The starting design was a 94-residue minibinder directed at a putative Se/S carrier protein-like domain-containing protein from Eubacteriales.

Target sequence: MIYLSFYTTTHSMQGEAEAKKRGVNAALCPTPRRIGGSCSLSLRFDGPDAESAGRAFFDSMTVPCTLYRMEGEEPERLAHRDA

Starting design: PLSEAEKRRILRAFATLARVYAEAAEEAGDPGPSEETAYIRASFRRALVEFLEEYPGMPHEEAERRLDEVFAGSESNIGEMIRRARRFLLRLLQ

Computed backbone of the complex, before any changes:
Amino acid sequence: MIYLSFYTTTHSMQGEAEAKKRGVNAALCPTPRRIGGSCSLSLRFDGPDAESAGRAFFDSMTVPCTLYRMEGEEPERLAHRDA
Amino acid sequence: PLSEAEKRRILRAFATLARVYAEAAEEAGDPGPSEETAYIRASFRRALVEFLEEYPGMPHEEAERRLDEVFAGSESNIGEMIRRARRFLLRLLQ
């Protein structure tokens, strides 16, 4: 499971809108319990290309965000952009 | 005062928030006593605090206090929480 977390709800919603515009297989979801330090909404990437799509999406973002891989209940930070 | 366009944007954002949590709650089997459904309800409340901090820019402590009042006695299912939150938001935007 690949997640992109943001610091504000507005950024998360903008993220879903942009994903839909680009045809990226991503949807808003509640932030997983084990992912801390971000807002309560995150963007989840689905399908066989989820990780490559998530990395490309992260690279295109200009706002603070963090990309995670979730293996079961354990998050692994893949990329991070500070404020 | 907020324009009608701004009110519509805020209400659309709330509708998105409500959709996300209604779907998550259904997948988790809400209403129910599970740890998963309890997390979803707590997460929705936190998301509403964050939402109110962004629109209308409500201070954190005020948002917490207002939502404590809104949800008094109704923490057991997402549907009721959404209904109360929507009613509260509509009054706020008047």

The binder rested on the target through two helices. From the first, Ala13 and Thr16 lay against target Met13, Arg19 formed a salt bridge with target Glu16, and Leu17, Val20, Tyr21 and Ala24 covered a hydrophobic strand surface spanning target Leu28, Cys29, Pro30 and Leu41. From the second, Tyr39, Glu50 and Glu54 hydrogen-bonded to the target around Arg33, Ser40 and Thr9, respectively.

All structures and binding outcomes were estimated computationally, and none was measured. Each mutant was compared with the parent sequence, the best design up to that point.

## Mutant 1

Carrying V20F, E35I and Y39Q, the binder was predicted to be far weaker than the parent sequence. No reliable pose emerged. Phenylalanine may have crowded Val20's place on the target strands, while glutamine may have fallen short of the target backbone that Tyr39 bonded.

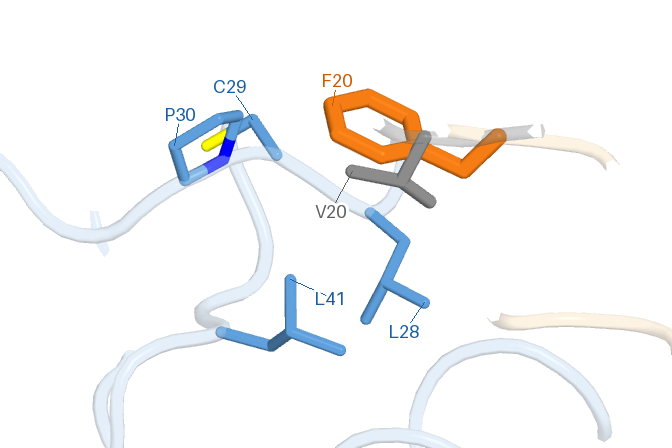
V20F beside target Leu28, Cys29, Pro30 and Leu41, with the old side chain gray, the new orange and target residues blue. Each close-up shows one of several predicted models, with close polar atoms joined by dashes; the text counts only contacts that most of the models share.

## Mutant 2

With L17I, E35N and E50T, predicted affinity sank below that of the parent sequence. Residue 17 shifted from target Leu41 to Thr9 and Met13, and residue 35 lost its backbone bond to target Arg33. Thr50, apparently too short, gave up the hydrogen bonds to target Ser40.

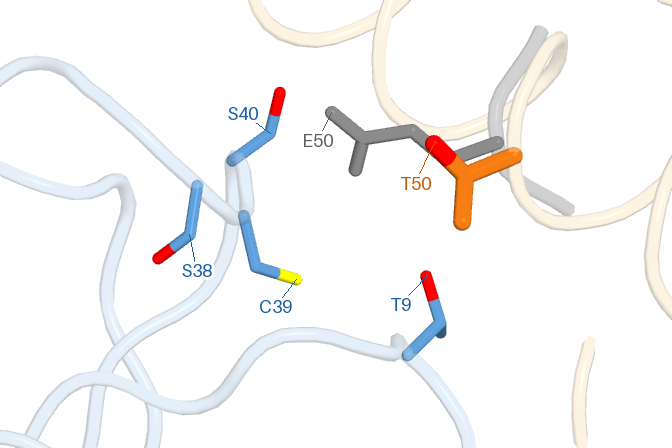
E50T with target Thr9, Cys39 and Ser40.

## Mutant 3

The Y21E, E36Q and S43T mutant was judged far worse in modelled binding. Its placement was uncertain. Tyr21 had covered target Pro30 and Leu41 and bonded the Ser40 backbone, so a carboxylate in this nonpolar setting was a plausible liability.

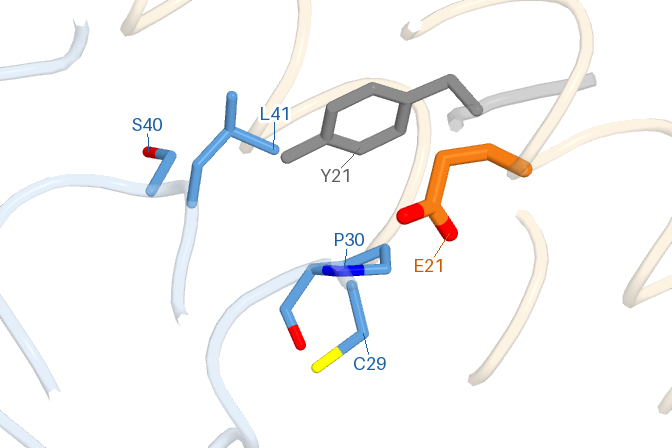
Y21E, laid onto the parent's pose, with target Pro30, Ser40 and Leu41.

## Mutant 4

L17I, V20A and S43G brought a large predicted regression. Ile17 still reached target Leu41, but Ala20 retained only Leu28 of the target patch, and binder Ile40 left Pro30. The smaller side chain probably left the hydrophobic surface underfilled.

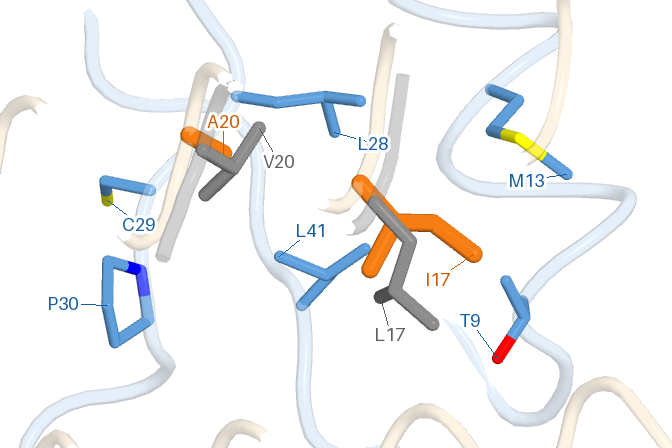
V20A and L17I with target Thr9, Leu28, Pro30 and Leu41.

## Mutant 5

With A13V, Y39F and S43Y, the binder was expected to bind far more weakly. Lacking a hydroxyl, Phe39 lost the bonds to the backbone of target Thr31 and Arg33. Tyr43 picked up Thr31 and Val13 added target Thr9, but Glu54 lost its bond to the Thr9 backbone.

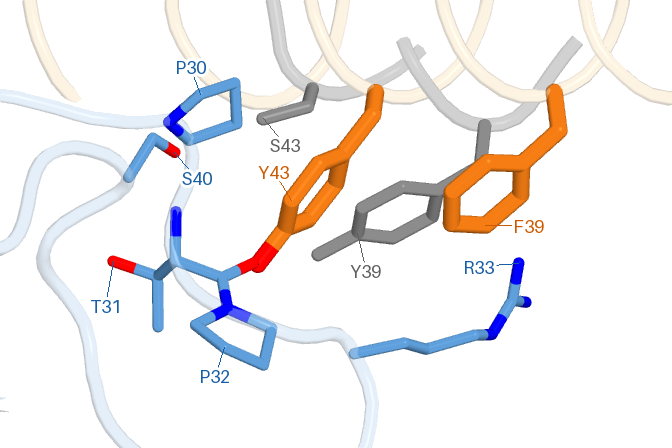
Y39F and S43Y with target Thr31 and Arg33.

## Mutant 6

Computed affinity fell far below the parent's with T16D, R46F and E50D. Asp16 only grazed target Met13, and Phe46 stayed peripheral. Asp50 kept the charge but lost the bonds to target Ser40, suggesting that reach mattered here.

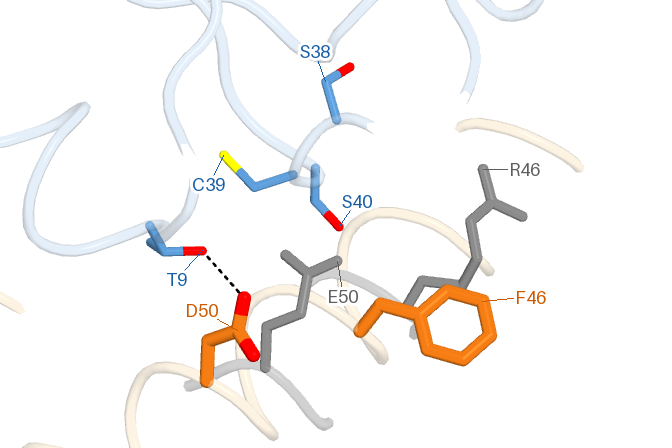
E50D and R46F with target Cys39 and Ser40.

## Mutant 7

The A13R, Y39L and Y55F mutant was rated a far poorer binder in the predictions. It adopted a different pose, with Leu39 against target Met13 and Glu16 and Arg13 disengaged. Losing the tyrosine's hydrogen bonds or adding bulk beside target Met13 could have displaced it.

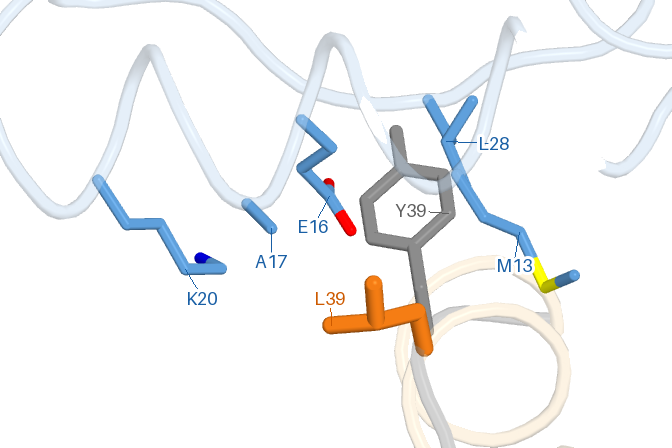
Y39L with target Met13 and Glu16, the old binder laid onto the new pose.

## Mutant 8

Y39E, R46V and E54M marked a steep decline in predicted binding. Glu39 gained a salt bridge to target Arg33 but lost the tyrosine's backbone bonds. Met54, without a carboxylate, surrendered the hydrogen bonds to target Thr9 and Thr10. The new charge pair apparently could not compensate.

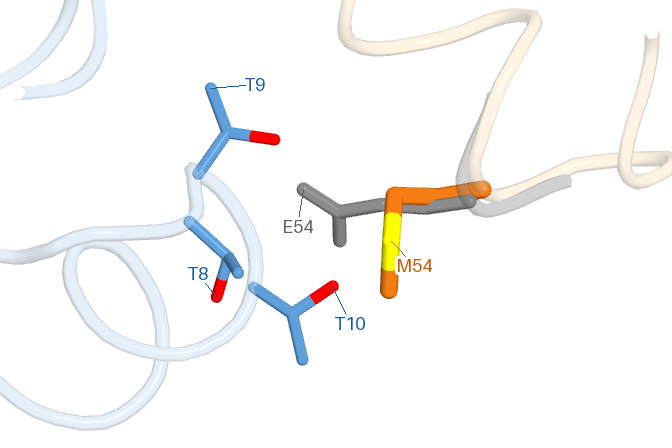
E54M with target Thr8, Thr9 and Thr10.

## Mutant 9

Bearing A47I, E50D and E54Y, the binder was modelled as much weaker. Ile47 filled space against target Thr9, Ser40 and Leu41, but Asp50 and Tyr54 both disengaged. Added nonpolar contact seemed a poor exchange for the glutamates' hydrogen bonds.

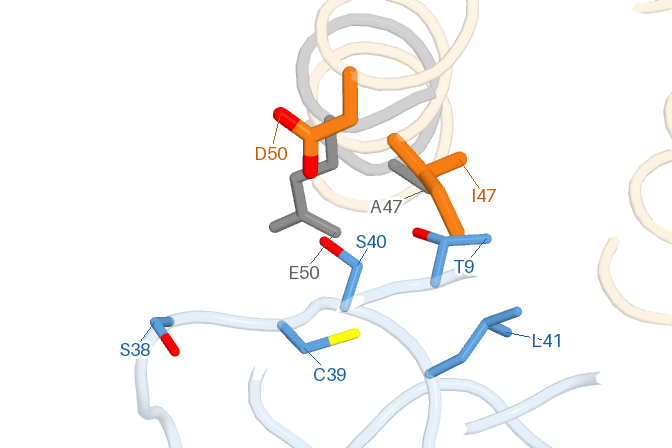
E50D and A47I with target Thr9, Ser40 and Leu41.

## Mutant 10

With L17W, E50Y and E54T, expected affinity dropped sharply. The complex could not be modelled with confidence. Both anchoring glutamates were gone, and tryptophan may have been too large for Leu17's place beside target Leu41.

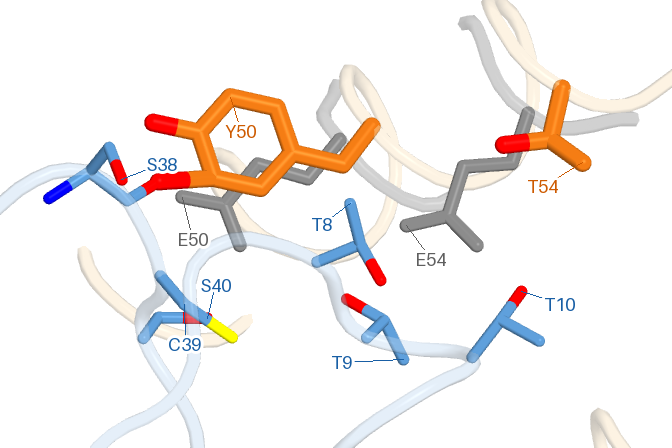
E50Y and E54T with target Thr9, Thr10 and Ser40.

## Mutant 11

The T16V, E36Q and E50F mutant was assessed as far worse in computed binding. No dependable pose was found. Phenylalanine could not reproduce Glu50's side-chain hydrogen bonding to target Ser40, a likely contributor.

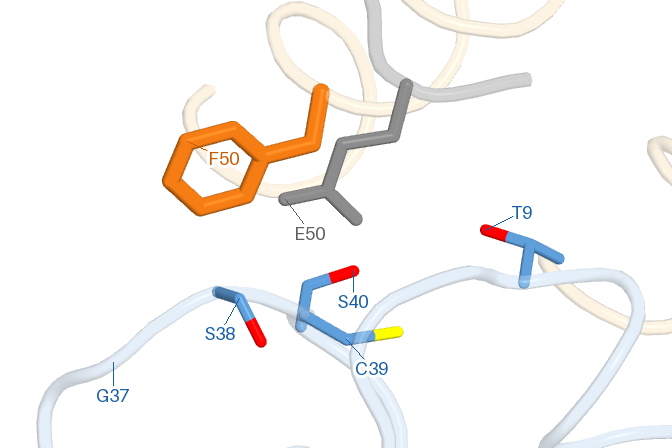
E50F with target Cys39 and Ser40.

## Mutant 12

D30E, F51H and Y55T gave a predicted improvement on the parent sequence. Glu30 stayed clear of the target, His51 brushed target Thr9, and Thr55 lost a faint contact with target Thr10. Leu17 gained target Met13, while Val20 and Ile40 left Pro30. These shifts did not clearly explain the gain. All three changes entered the parent sequence.

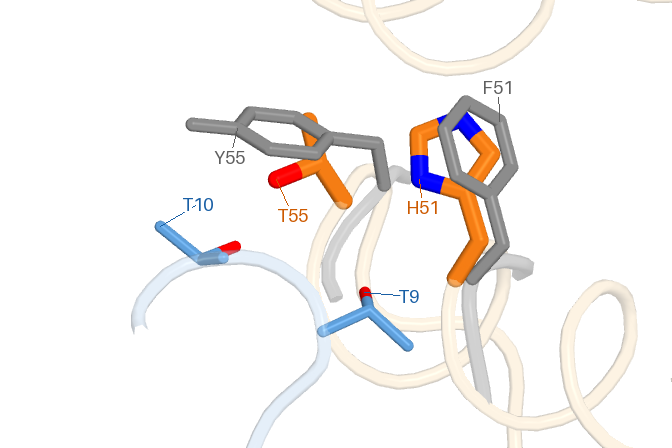
F51H and Y55T with target Thr9 and Thr10.

## Mutant 13

Carrying A13G, G32K and S34T, the binder was predicted to be stronger than the new parent sequence. Gly13 touched target Met13 more lightly than alanine had, and loop residues 32 and 34 remained out of contact. The contacts offered no explanation. These changes were also carried forward.

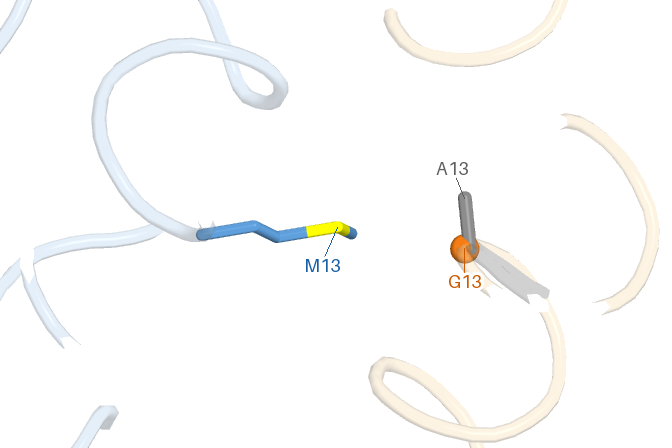
A13G with target Met13.

## Mutant 14

With R19S, V20N and R46K, modelled affinity sank far below the parent's. Ser19 lost the salt bridge to target Glu16, and Lys46 stayed marginal. Asn20 kept target Leu28 but left Cys29 and Leu41, its polar amide probably ill suited to that surface.

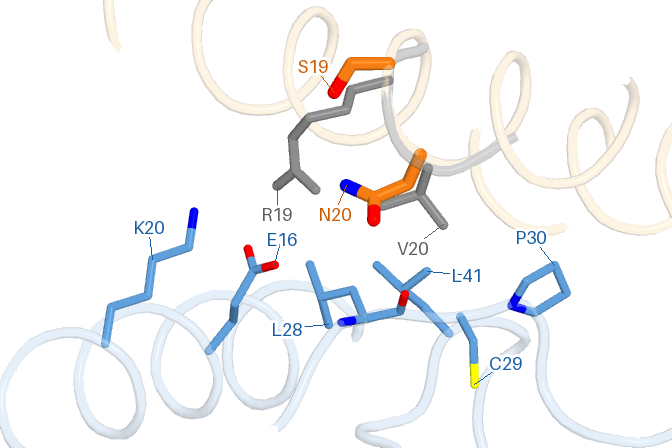
V20N and R19S with target Glu16, Leu28, Cys29 and Leu41.

## Mutant 15

The R19A, A24E and E54I mutant was judged far worse in predicted binding. Glu24 stayed on target Pro30 and gained a salt bridge to target Arg44. However, Ala19 lost target Glu16, and nonpolar Ile54 lost the hydrogen bonds to target Thr9 and Thr10, losses that probably outweighed the gain.

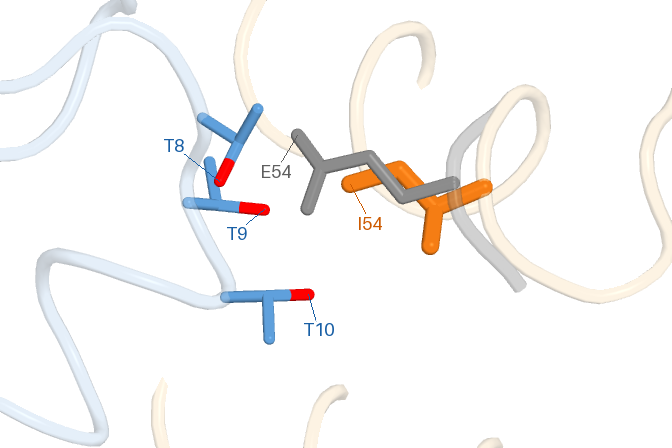
E54I with target Thr8, Thr9 and Thr10.

## Mutant 16

R9E, G13D and R19S produced a computed regression. Glu9 made no lasting contact, and Asp13 settled against target Met13. Ser19 escaped the like charge of target Lys20 but forfeited the bridge to Glu16, which may have been worth more.

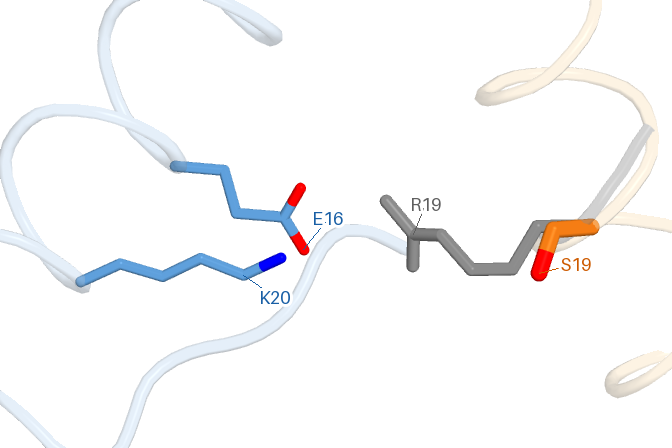
R19S with target Glu16 and Lys20.

## Mutant 17

With E35L, R46K and E54L, the binder was expected to be weaker than the parent sequence. Residues 35 and 46 remained peripheral. Leu54 only skimmed target Thr10, and Tyr39 lost its bond to the target's Arg33 backbone, so lost hydrogen bonding was again the likely cost.

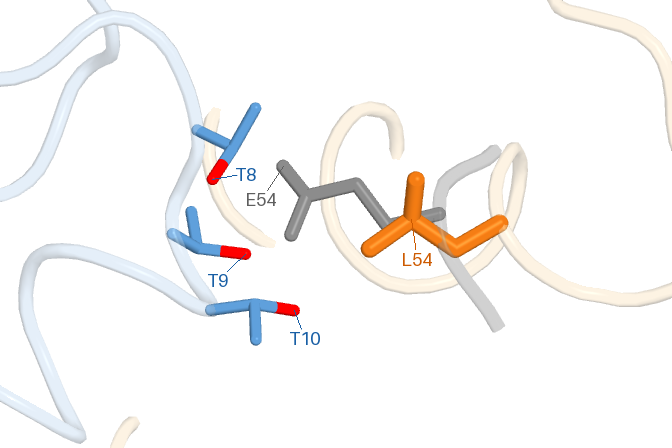
E54L with target Thr8, Thr9 and Thr10.

## The resulting design

Mutant 13 was the best overall, combining A13G, D30E, G32K, S34T, F51H and Y55T. It had a confidently modelled interface and was predicted to bind far better than the starting design.

Final design: PLSEAEKRRILRGFATLARVYAEAAEEAGEPKPTEETAYIRASFRRALVEHLEETPGMPHEEAERRLDEVFAGSESNIGEMIRRARRFLLRLLQ

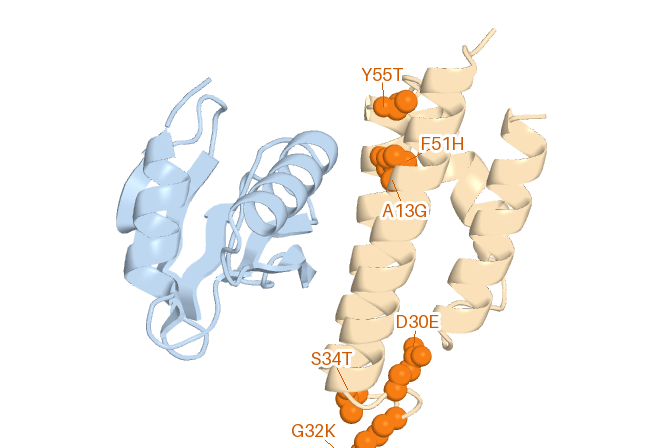
The final complex, with the target pale blue, the binder pale orange and side chains differing from the start as orange spheres.

## What the target asked of a binder

Because changes always came in groups, each position's role was an inference. On the first helix, the predictions favored medium-sized hydrophobic side chains, Leu17 and Val20, over target Leu41, Met13 and the Leu28 strand. Tyr21 and Ala24 covered target Pro30, Thr16 met target Met13, and Arg19 supplied a positive charge for target Glu16.

On the second helix, they favored side chains long enough to hydrogen-bond to the target backbone: Tyr39 for target Thr31 and Arg33, Glu50 for target Ser40, and Glu54 for target Thr9 and Thr10. Every mutant replacing one of these was predicted to bind worse, even with phenylalanine at 39 or aspartate at 50.

The predictions discouraged shortening these polar anchors or making them nonpolar, removing Arg19, and placing a smaller, bulkier or polar residue at binder position 20. The favored changes lay at the rim of the interface or away from it and left the anchoring side chains in place.